Mutations in a nanobody designed against holo-[acyl-carrier-protein] synthase

The target is holo-[acyl-carrier-protein] synthase from Exiguobacterium sp.

Target sequence: MIVGIGVDIVELDRMARSMKQPRFLKRLLTDAEYELSQQYPLPRQIEFVSGRFAAKEAYAKAIGTGIAHGLSWRHIEILPDETGRPVMTAPFVGKIHVSISHSQTYAIAQVILEEEGHHVSS

Starting nanobody, numbered sequentially rather than by an antibody scheme: EVQVVESGGGLVQPGGSLRLSCAASGFSSNYYILVIAWYRQAPGNQHERVAIISRDGYINYRDSVKGRFTISRDNAKNTGYLQMNSLKSEDTAVYYCATALRDRDGPTGREDYWGQGTQVTVSS

Computed backbone of the complex, before any changes:
Amino acid sequence: MIVGIGVDIVELDRMARSMKQPRFLKRLLTDAEYELSQQYPLPRQIEFVSGRFAAKEAYAKAIGTGIAHGLSWRHIEILPDETGRPVMTAPFVGKIHVSISHSQTYAIAQVILEEEGHHVSS
Amino acid sequence: EVQVVESGGGLVQPGGSLRLSCAASGFSSNYYILVIAWYRQAPGNQHERVAIISRDGYINYRDSVKGRFTISRDNAKNTGYLQMNSLKSEDTAVYYCATALRDRDGPTGREDYWGQGTQVTVSS
Repeated sequence: MIVGIGVDIVELDRMARSMKQPRFLKRLLTDAEYELSQQYPLPRQIEFVSGRFAAKEAYAKAIGTGIAHGLSWRHIEILPDETGRPVMTAPFVGKIHVSISHSQTYAIAQVILEEEGHHVSS
Repeated sequence: EVQVVESGGGLVQPGGSLRLSCAASGFSSNYYILVIAWYRQAPGNQHERVAIISRDGYINYRDSVKGRFTISRDNAKNTGYLQMNSLKSEDTAVYYCATALRDRDGPTGREDYWGQGTQVTVSS
């Protein structure tokens, strides 16, 4: 059963300006995300960071709390699987579907949260 | 095989207290419990999340139980707890523990397990 959906869009230019503050990246990204970001040339770093920002905001909208009241950016992690698809880990029991896209100007992410019913086991 | 087992349910009068336990076992050392959550379902209702705790300390409660219920966990024992105080008749439900297991070595090892449930009945 779908229990939440969130979407967020962010401007790449504003993200690039925020990234000039080194503490910004460490506040936003987990250690593993940060290490991945550092492997990219700057234009791709901006896209990567913007996508993670949008995805974490989309998660916070889907769960209904915002990035506030105990939920921090670093509680949410998006890493690629073996095929390069983003996989989100966050404080949620159930399936987390995430998709991230970019244009020359924006990054957008959508998060869908599903919970399994009680129904069984066996 | 992975098992999640709840305990601590029972019959209690309004205003009373119960402590539920959720023990997870049977998973390899490559996995750890990222999240423990308590859900409940009364007859004729959809199940609802009551409380959630993550390994890194994030905690959230359903508004109707905030201030009365406390979630906690003991990572060394792979066990979660729900202390339920000031119980009301509307808290009557089957309570389920749900766990999210994650692989220490990769982002894609994600497995979720649910217990069979424990009945909590609050009646005068």

All structures and binding outcomes described here are computed predictions, not measurements.

The first variant, S54A in CDR2, is predicted to be deleterious relative to the starting design. The binder's Ser54 rests against target Pro91, and alanine keeps that contact. Since only a hydroxyl is removed, its polarity may matter to the site or to the loop's shape, though the contacts do not show how. The starting sequence remains the working design.

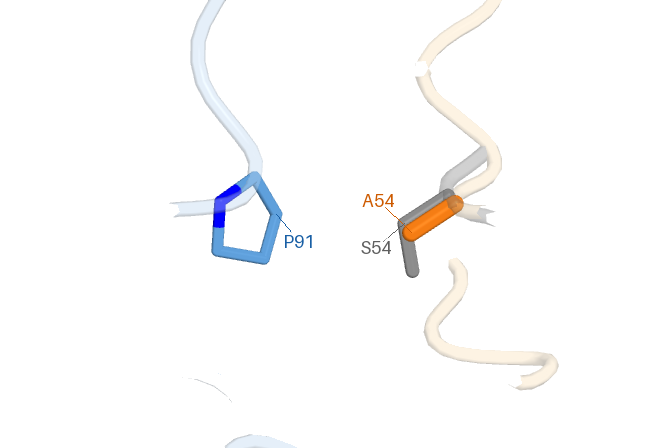
S54A beside target Pro91, with the old side chain in gray, the new one in orange and target residues in blue. Here and below, any dashes link polar atoms that lie close in one sampled model; some don't hold up in repeat predictions, and the text doesn't count them.

With D112V in CDR3, the nanobody is expected to be a weaker binder. Its Asp112 lies against target Val93 and hydrogen-bonds to the backbone of Gly94, whereas valine keeps only the Val93 contact. Binder Arg110 gains a hydrogen bond to the Val93 backbone, but binder Val35 and Asp56 part from target Pro91 and His75, respectively. A branched, nonpolar side chain may be a poor neighbor for the target's polar backbone here.

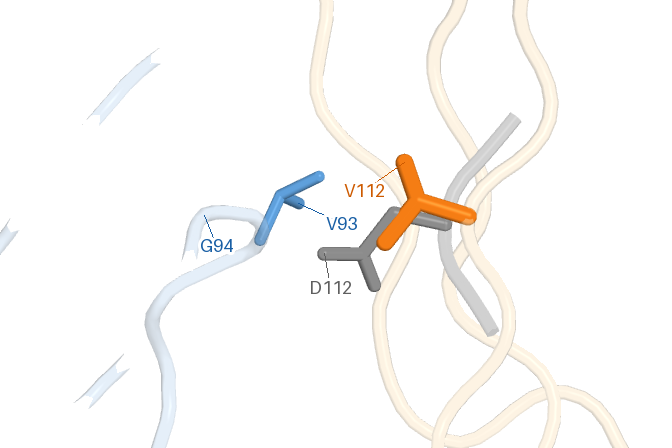
D112V with target Val93 and Gly94.

H47Q/T99A, pairing a framework mutation with one in CDR3, is predicted to be neutral. Binder His47 only grazes target Glu115 and His118, while glutamine settles against Gly117 and His118 and hydrogen-bonds to the latter's backbone. At binder position 99, alanine gives up threonine's faint contact with target Val93. The added contacts bring no net advantage, and the pair is set aside.

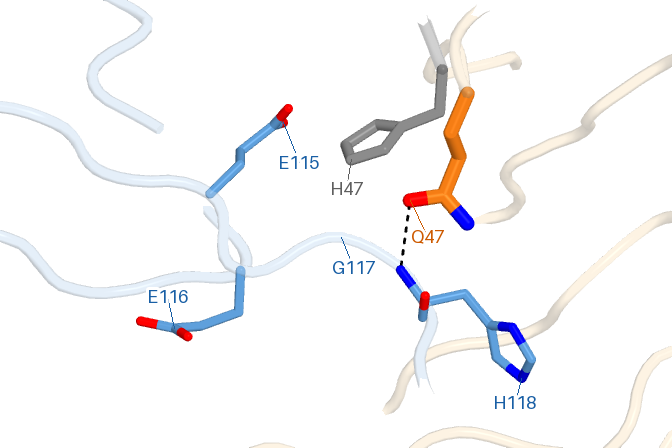
H47Q with target Glu115, Glu116, Gly117 and His118.

For R49W/A98I, also in the framework and CDR3, the predicted effect is strongly negative. In the working design, binder Arg49 brushes target Ile63, Pro91 and Phe92, and binder Ala98 sits against Val93. The variant cannot be placed reliably on the target, so its contacts are unknown. Both mutations add nonpolar bulk and one removes a charge; crowding is plausible, but neither can be blamed individually.

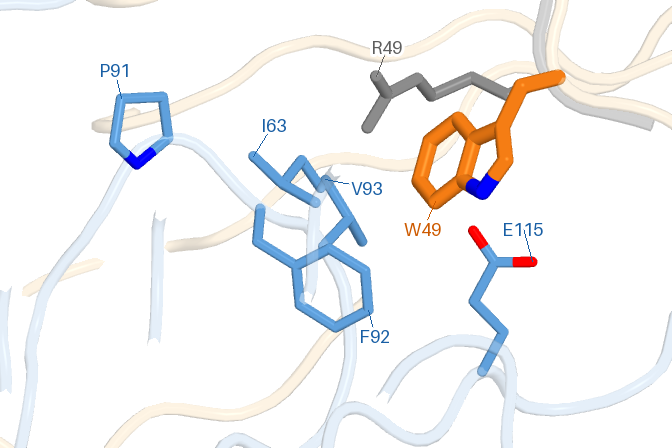
R49W, superimposed on the working design's pose, with target Ile63, Pro91, Phe92, Val93 and Glu115.

S54Y in CDR2 is predicted to destabilize the complex severely. A large aromatic ring replaces the small serine next to target Pro91, and no dependable binding arrangement emerges. Taken with the alanine result, this suggests a tight site that suits a side chain both small and polar.

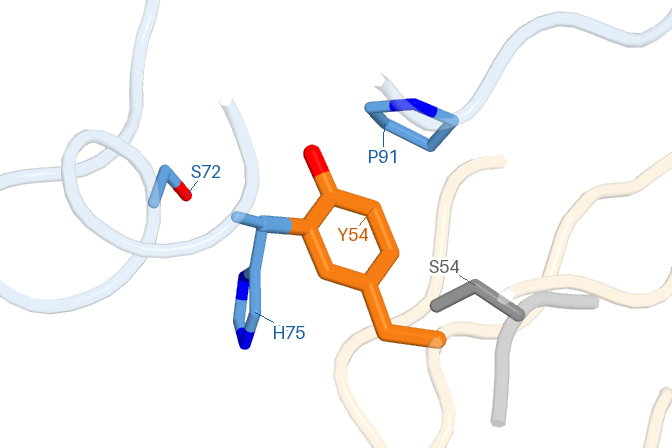
S54Y with target Ser72, His75 and Pro91.

T108R in CDR3 performs about as well as the working design in silico. Threonine contacts target Asp81; arginine keeps that contact and reaches Val87, while binder Arg102 comes to rest on target Thr89. The new positive charge forms no salt bridge with Asp81, which may be why the longer side chain adds little. It is not retained.

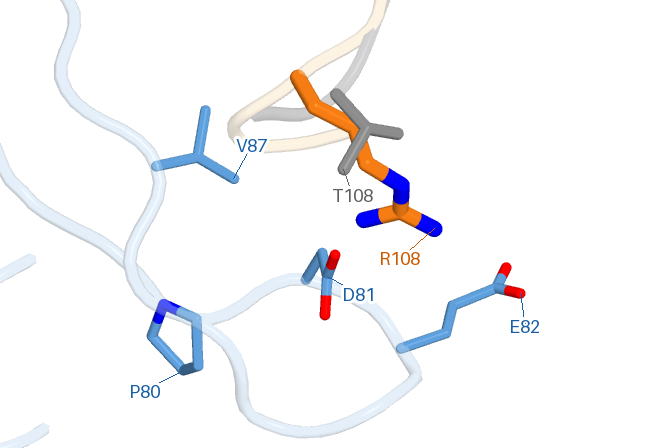
T108R with target Pro80, Asp81, Glu82 and Val87.

A100V in CDR3 is predicted to be beneficial. Alanine scarcely reaches target Phe92 and Val93, whereas valine packs against Val93. The binder rearranges around that target residue: Tyr39 and Trp114 now contact it, while Val35 and Asp112 cease to. Tyr39 also loses its hydrogen bond to target Glu115. Better burial of the hydrophobic Val93 probably outweighs these losses, and this variant becomes the working design.

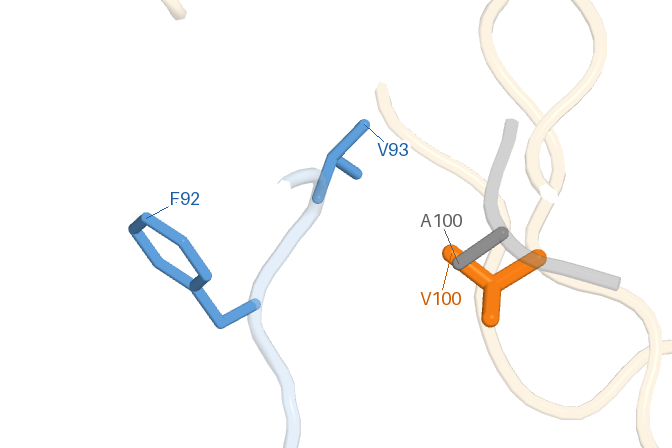
A100V with target Phe92 and Val93.

S54A/T108S, spanning CDR2 and CDR3, underperforms the new working design in silico. Binder Ala54 again preserves the contact with target Pro91. Binder Thr108 now lies against target Asp81 and Val87, and serine, one methyl group smaller, only skims them and Glu82. Binder His47 and Tyr96 also lose touch with target His119. Because S54A is unfavorable alone, the cost of T108S, if any, is uncertain.

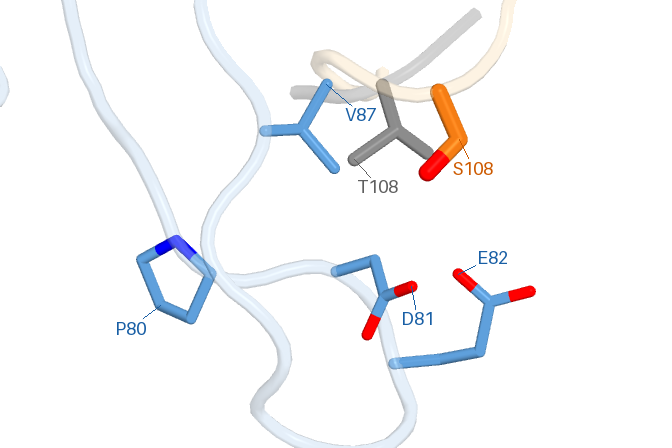
T108S with target Pro80, Asp81, Glu82 and Val87.

H47Q/G106R, in the framework and CDR3, is predicted to stabilize the complex. Binder His47 by now hydrogen-bonds to the backbone of target His118; glutamine keeps that bond and trades contact with His119 for Gly117 and His118. Binder Gly106 has no lasting partner, but arginine forms a salt bridge with target Glu82. Elsewhere, binder Tyr39 regains its hydrogen bond to target Glu115, binder Tyr96 shifts from His119 to His118, and binder Thr108 reaches target Leu79. The new charge pair is an attractive explanation, although this variant does not separate the two mutations. Both are carried forward.

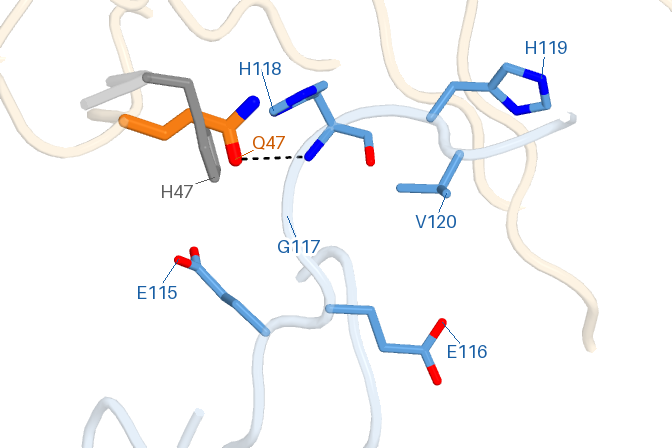
H47Q with the target segment from Glu115 to Val120.

The predicted effect of D112N in CDR3 is negligible. Aspartate's hydrogen bond to the backbone of target Gly94 gives way to a glancing approach by asparagine. Binder Leu34 and Arg110 pick up target Thr89, while binder Trp114 leaves Val93. The contrast with valine suggests that a polar side chain matters more here than the charge or this one bond. The working design keeps Asp112.

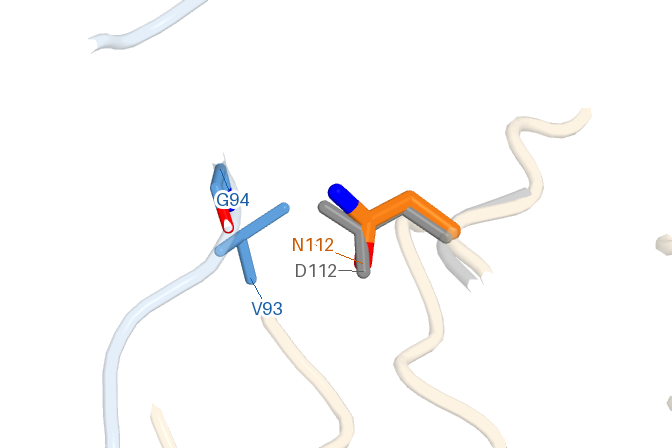
D112N with target Val93 and Gly94.

The variant I52N/V100A, in CDR2 and CDR3, is expected to be a much weaker binder. Binder Ile52 lies against target Pro91, and asparagine replaces that packing with a hydrogen bond to the proline's backbone. Binder Ala100 hardly reaches target Val93, which binder Tyr39 also leaves, though binder Val35 moves onto Pro91 and Val93. Binder Ser54 and Gln47 lose their packing against Pro91 and His118, respectively. Undoing A100V probably accounts for some of the loss, and a hydrogen bond may be poor compensation for nonpolar contact, but the share due to I52N is unresolved.

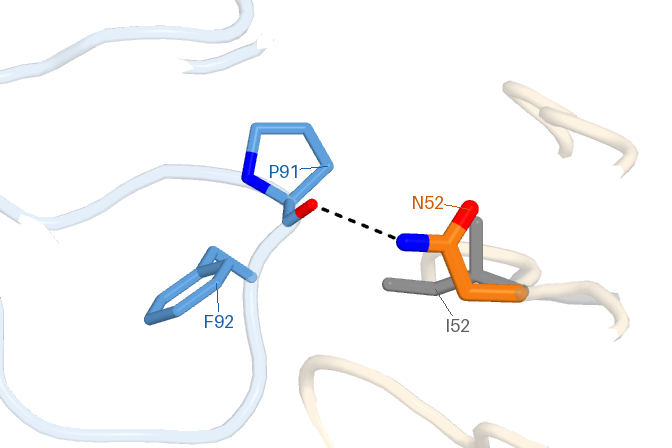
I52N with target Pro91 and Phe92.

G109V in CDR3 outperforms the working design in silico. Neither glycine nor valine makes a persistent contact with the target, and binder Ile52 even loses its contact with target Pro91, so the interface does not explain the gain. Valine allows fewer backbone conformations than glycine and may help hold the loop in a suitable shape. The mutation joins the working design.

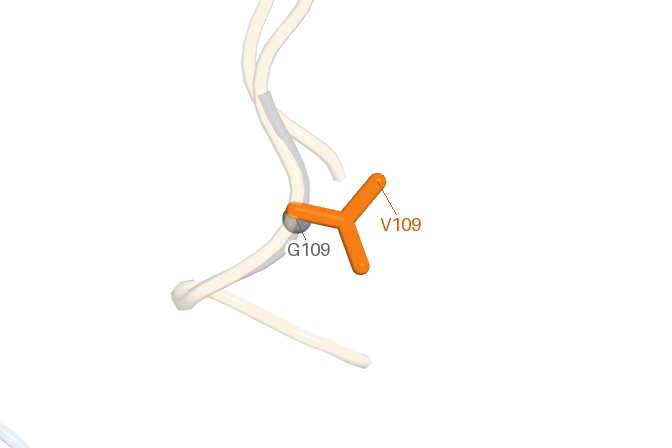
G109V, with no target residue near enough to be drawn.

Q47H, a reversion in the framework, is predicted to be neutral. Glutamine packs against target His118 and hydrogen-bonds to its backbone, whereas histidine here finds no stable partner. Binder Tyr96 and Gly115 also release His118, and binder Trp114 releases target Gly117. That these losses cost so little suggests the target's C-terminal tail is a minor contributor, and points indirectly to G106R as the source of the earlier paired gain. Gln47 stays.

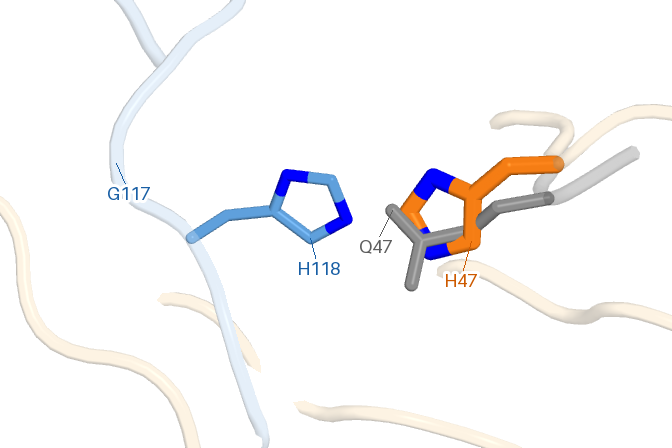
Q47H with target Gly117 and His118.

With R110L in CDR3, predicted binding is essentially unchanged. Arginine hovers near target Met88, Thr89, Phe92, Gly94 and Ile96. Leucine makes firmer contact with Thr89, and binder Ile52 returns to target Pro91. The position appears to need no positive charge, but the extra packing earns nothing evident, and Arg110 is kept.

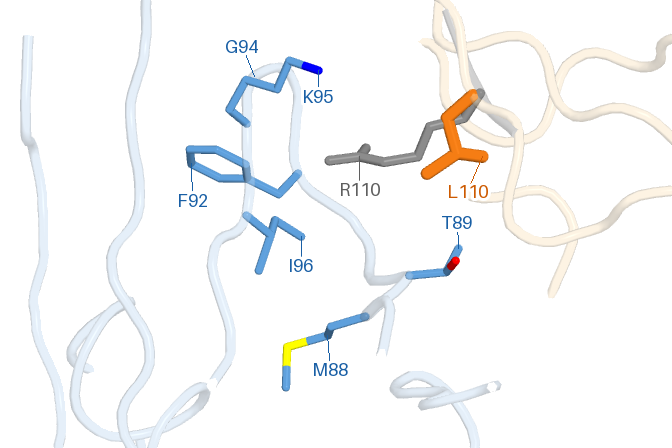
R110L with target Met88, Thr89, Phe92, Gly94, Lys95 and Ile96.

V100M in CDR3 is predicted neither to stabilize nor to destabilize the complex. Valine's close contact with target Val93 becomes a loose spread of methionine across Thr89, Ala90, Phe92 and Val93. Binder Tyr39 and Trp114 leave Val93 as binder Val35 returns to it, and binder Ile52 replaces Ser54 against target Pro91. These exchanges may offset one another, suggesting that more than one nonpolar side chain larger than alanine can serve. Val100 remains.

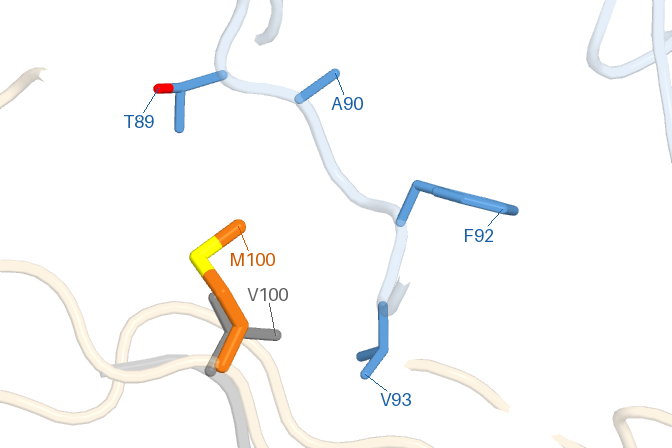
V100M with target Thr89, Ala90, Phe92 and Val93.

D112N, now in a CDR3 that carries Val109, matches the working design in silico. This time asparagine preserves the hydrogen bond to the backbone of target Gly94. Binder Ile52 and Arg110 gain contacts with target Pro91 and Thr89, respectively, and binder Gly115 loses its backbone hydrogen bond to target His118. Asparagine is thus tolerated with or without the Gly94 bond, consistent with a general preference for polarity. It is not adopted.

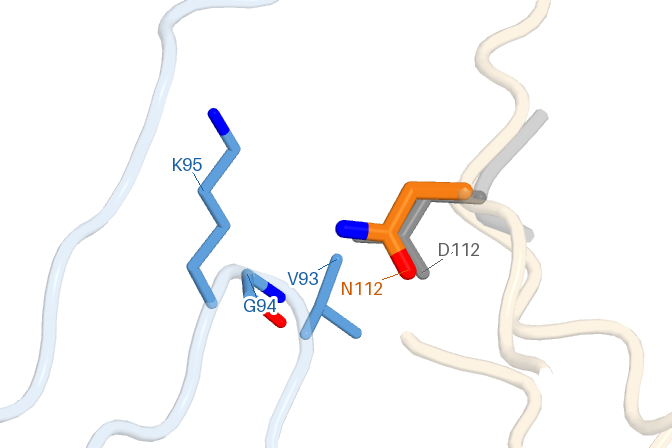
D112N with target Val93, Gly94 and Lys95.

The best design overall carries H47Q/A100V/G106R/G109V. It is expected to be a far stronger binder than the starting nanobody, and its interface is modelled with confidence.

Final sequence: EVQVVESGGGLVQPGGSLRLSCAASGFSSNYYILVIAWYRQAPGNQQERVAIISRDGYINYRDSVKGRFTISRDNAKNTGYLQMNSLKSEDTAVYYCATVLRDRDRPTVREDYWGQGTQVTVSS

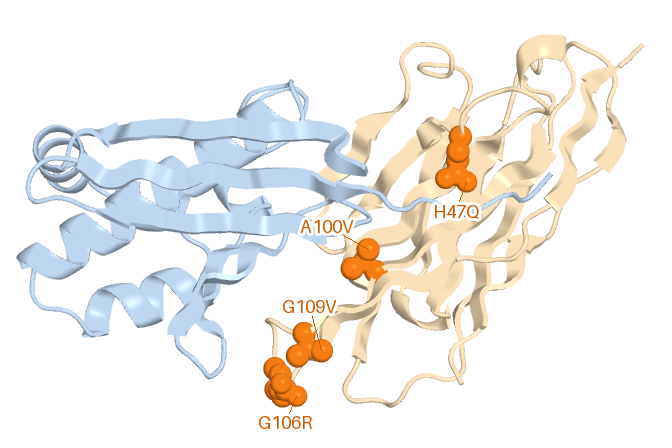
The final complex, with the target in pale blue, the binder in pale orange and the side chains that differ from the start as orange spheres.

The predictions favor a binder that covers target Val93 with nonpolar surface, supplied here by Tyr39, Ala98, Val100 and Trp114. At binder position 100, valine does better than alanine, and methionine does about as well as valine. Beside target Pro91, they favor the small, polar Ser54, while the unvaried binder residues Asp56 and Tyr58 together cover target Gly70, Leu71 and His75. Along the target's acidic stretch, the favored CDR3 pairs Arg106 with target Glu82 and Arg102 with target Glu77, and lays Pro107 and Thr108 against target Leu79. Valine is preferred to glycine at binder position 109, perhaps for loop shape, and aspartate or asparagine suits position 112 beside target Gly94. Binder positions 47 and 110 appear more permissive.

The predictions disfavor alanine or tyrosine at binder position 54, valine at 112, the combined bulk of R49W/A98I, and the loss of nonpolar surface in I52N/V100A. These mutations all lie near the target segment from Pro91 to Gly94, which appears to be where side-chain size and polarity most need to fit.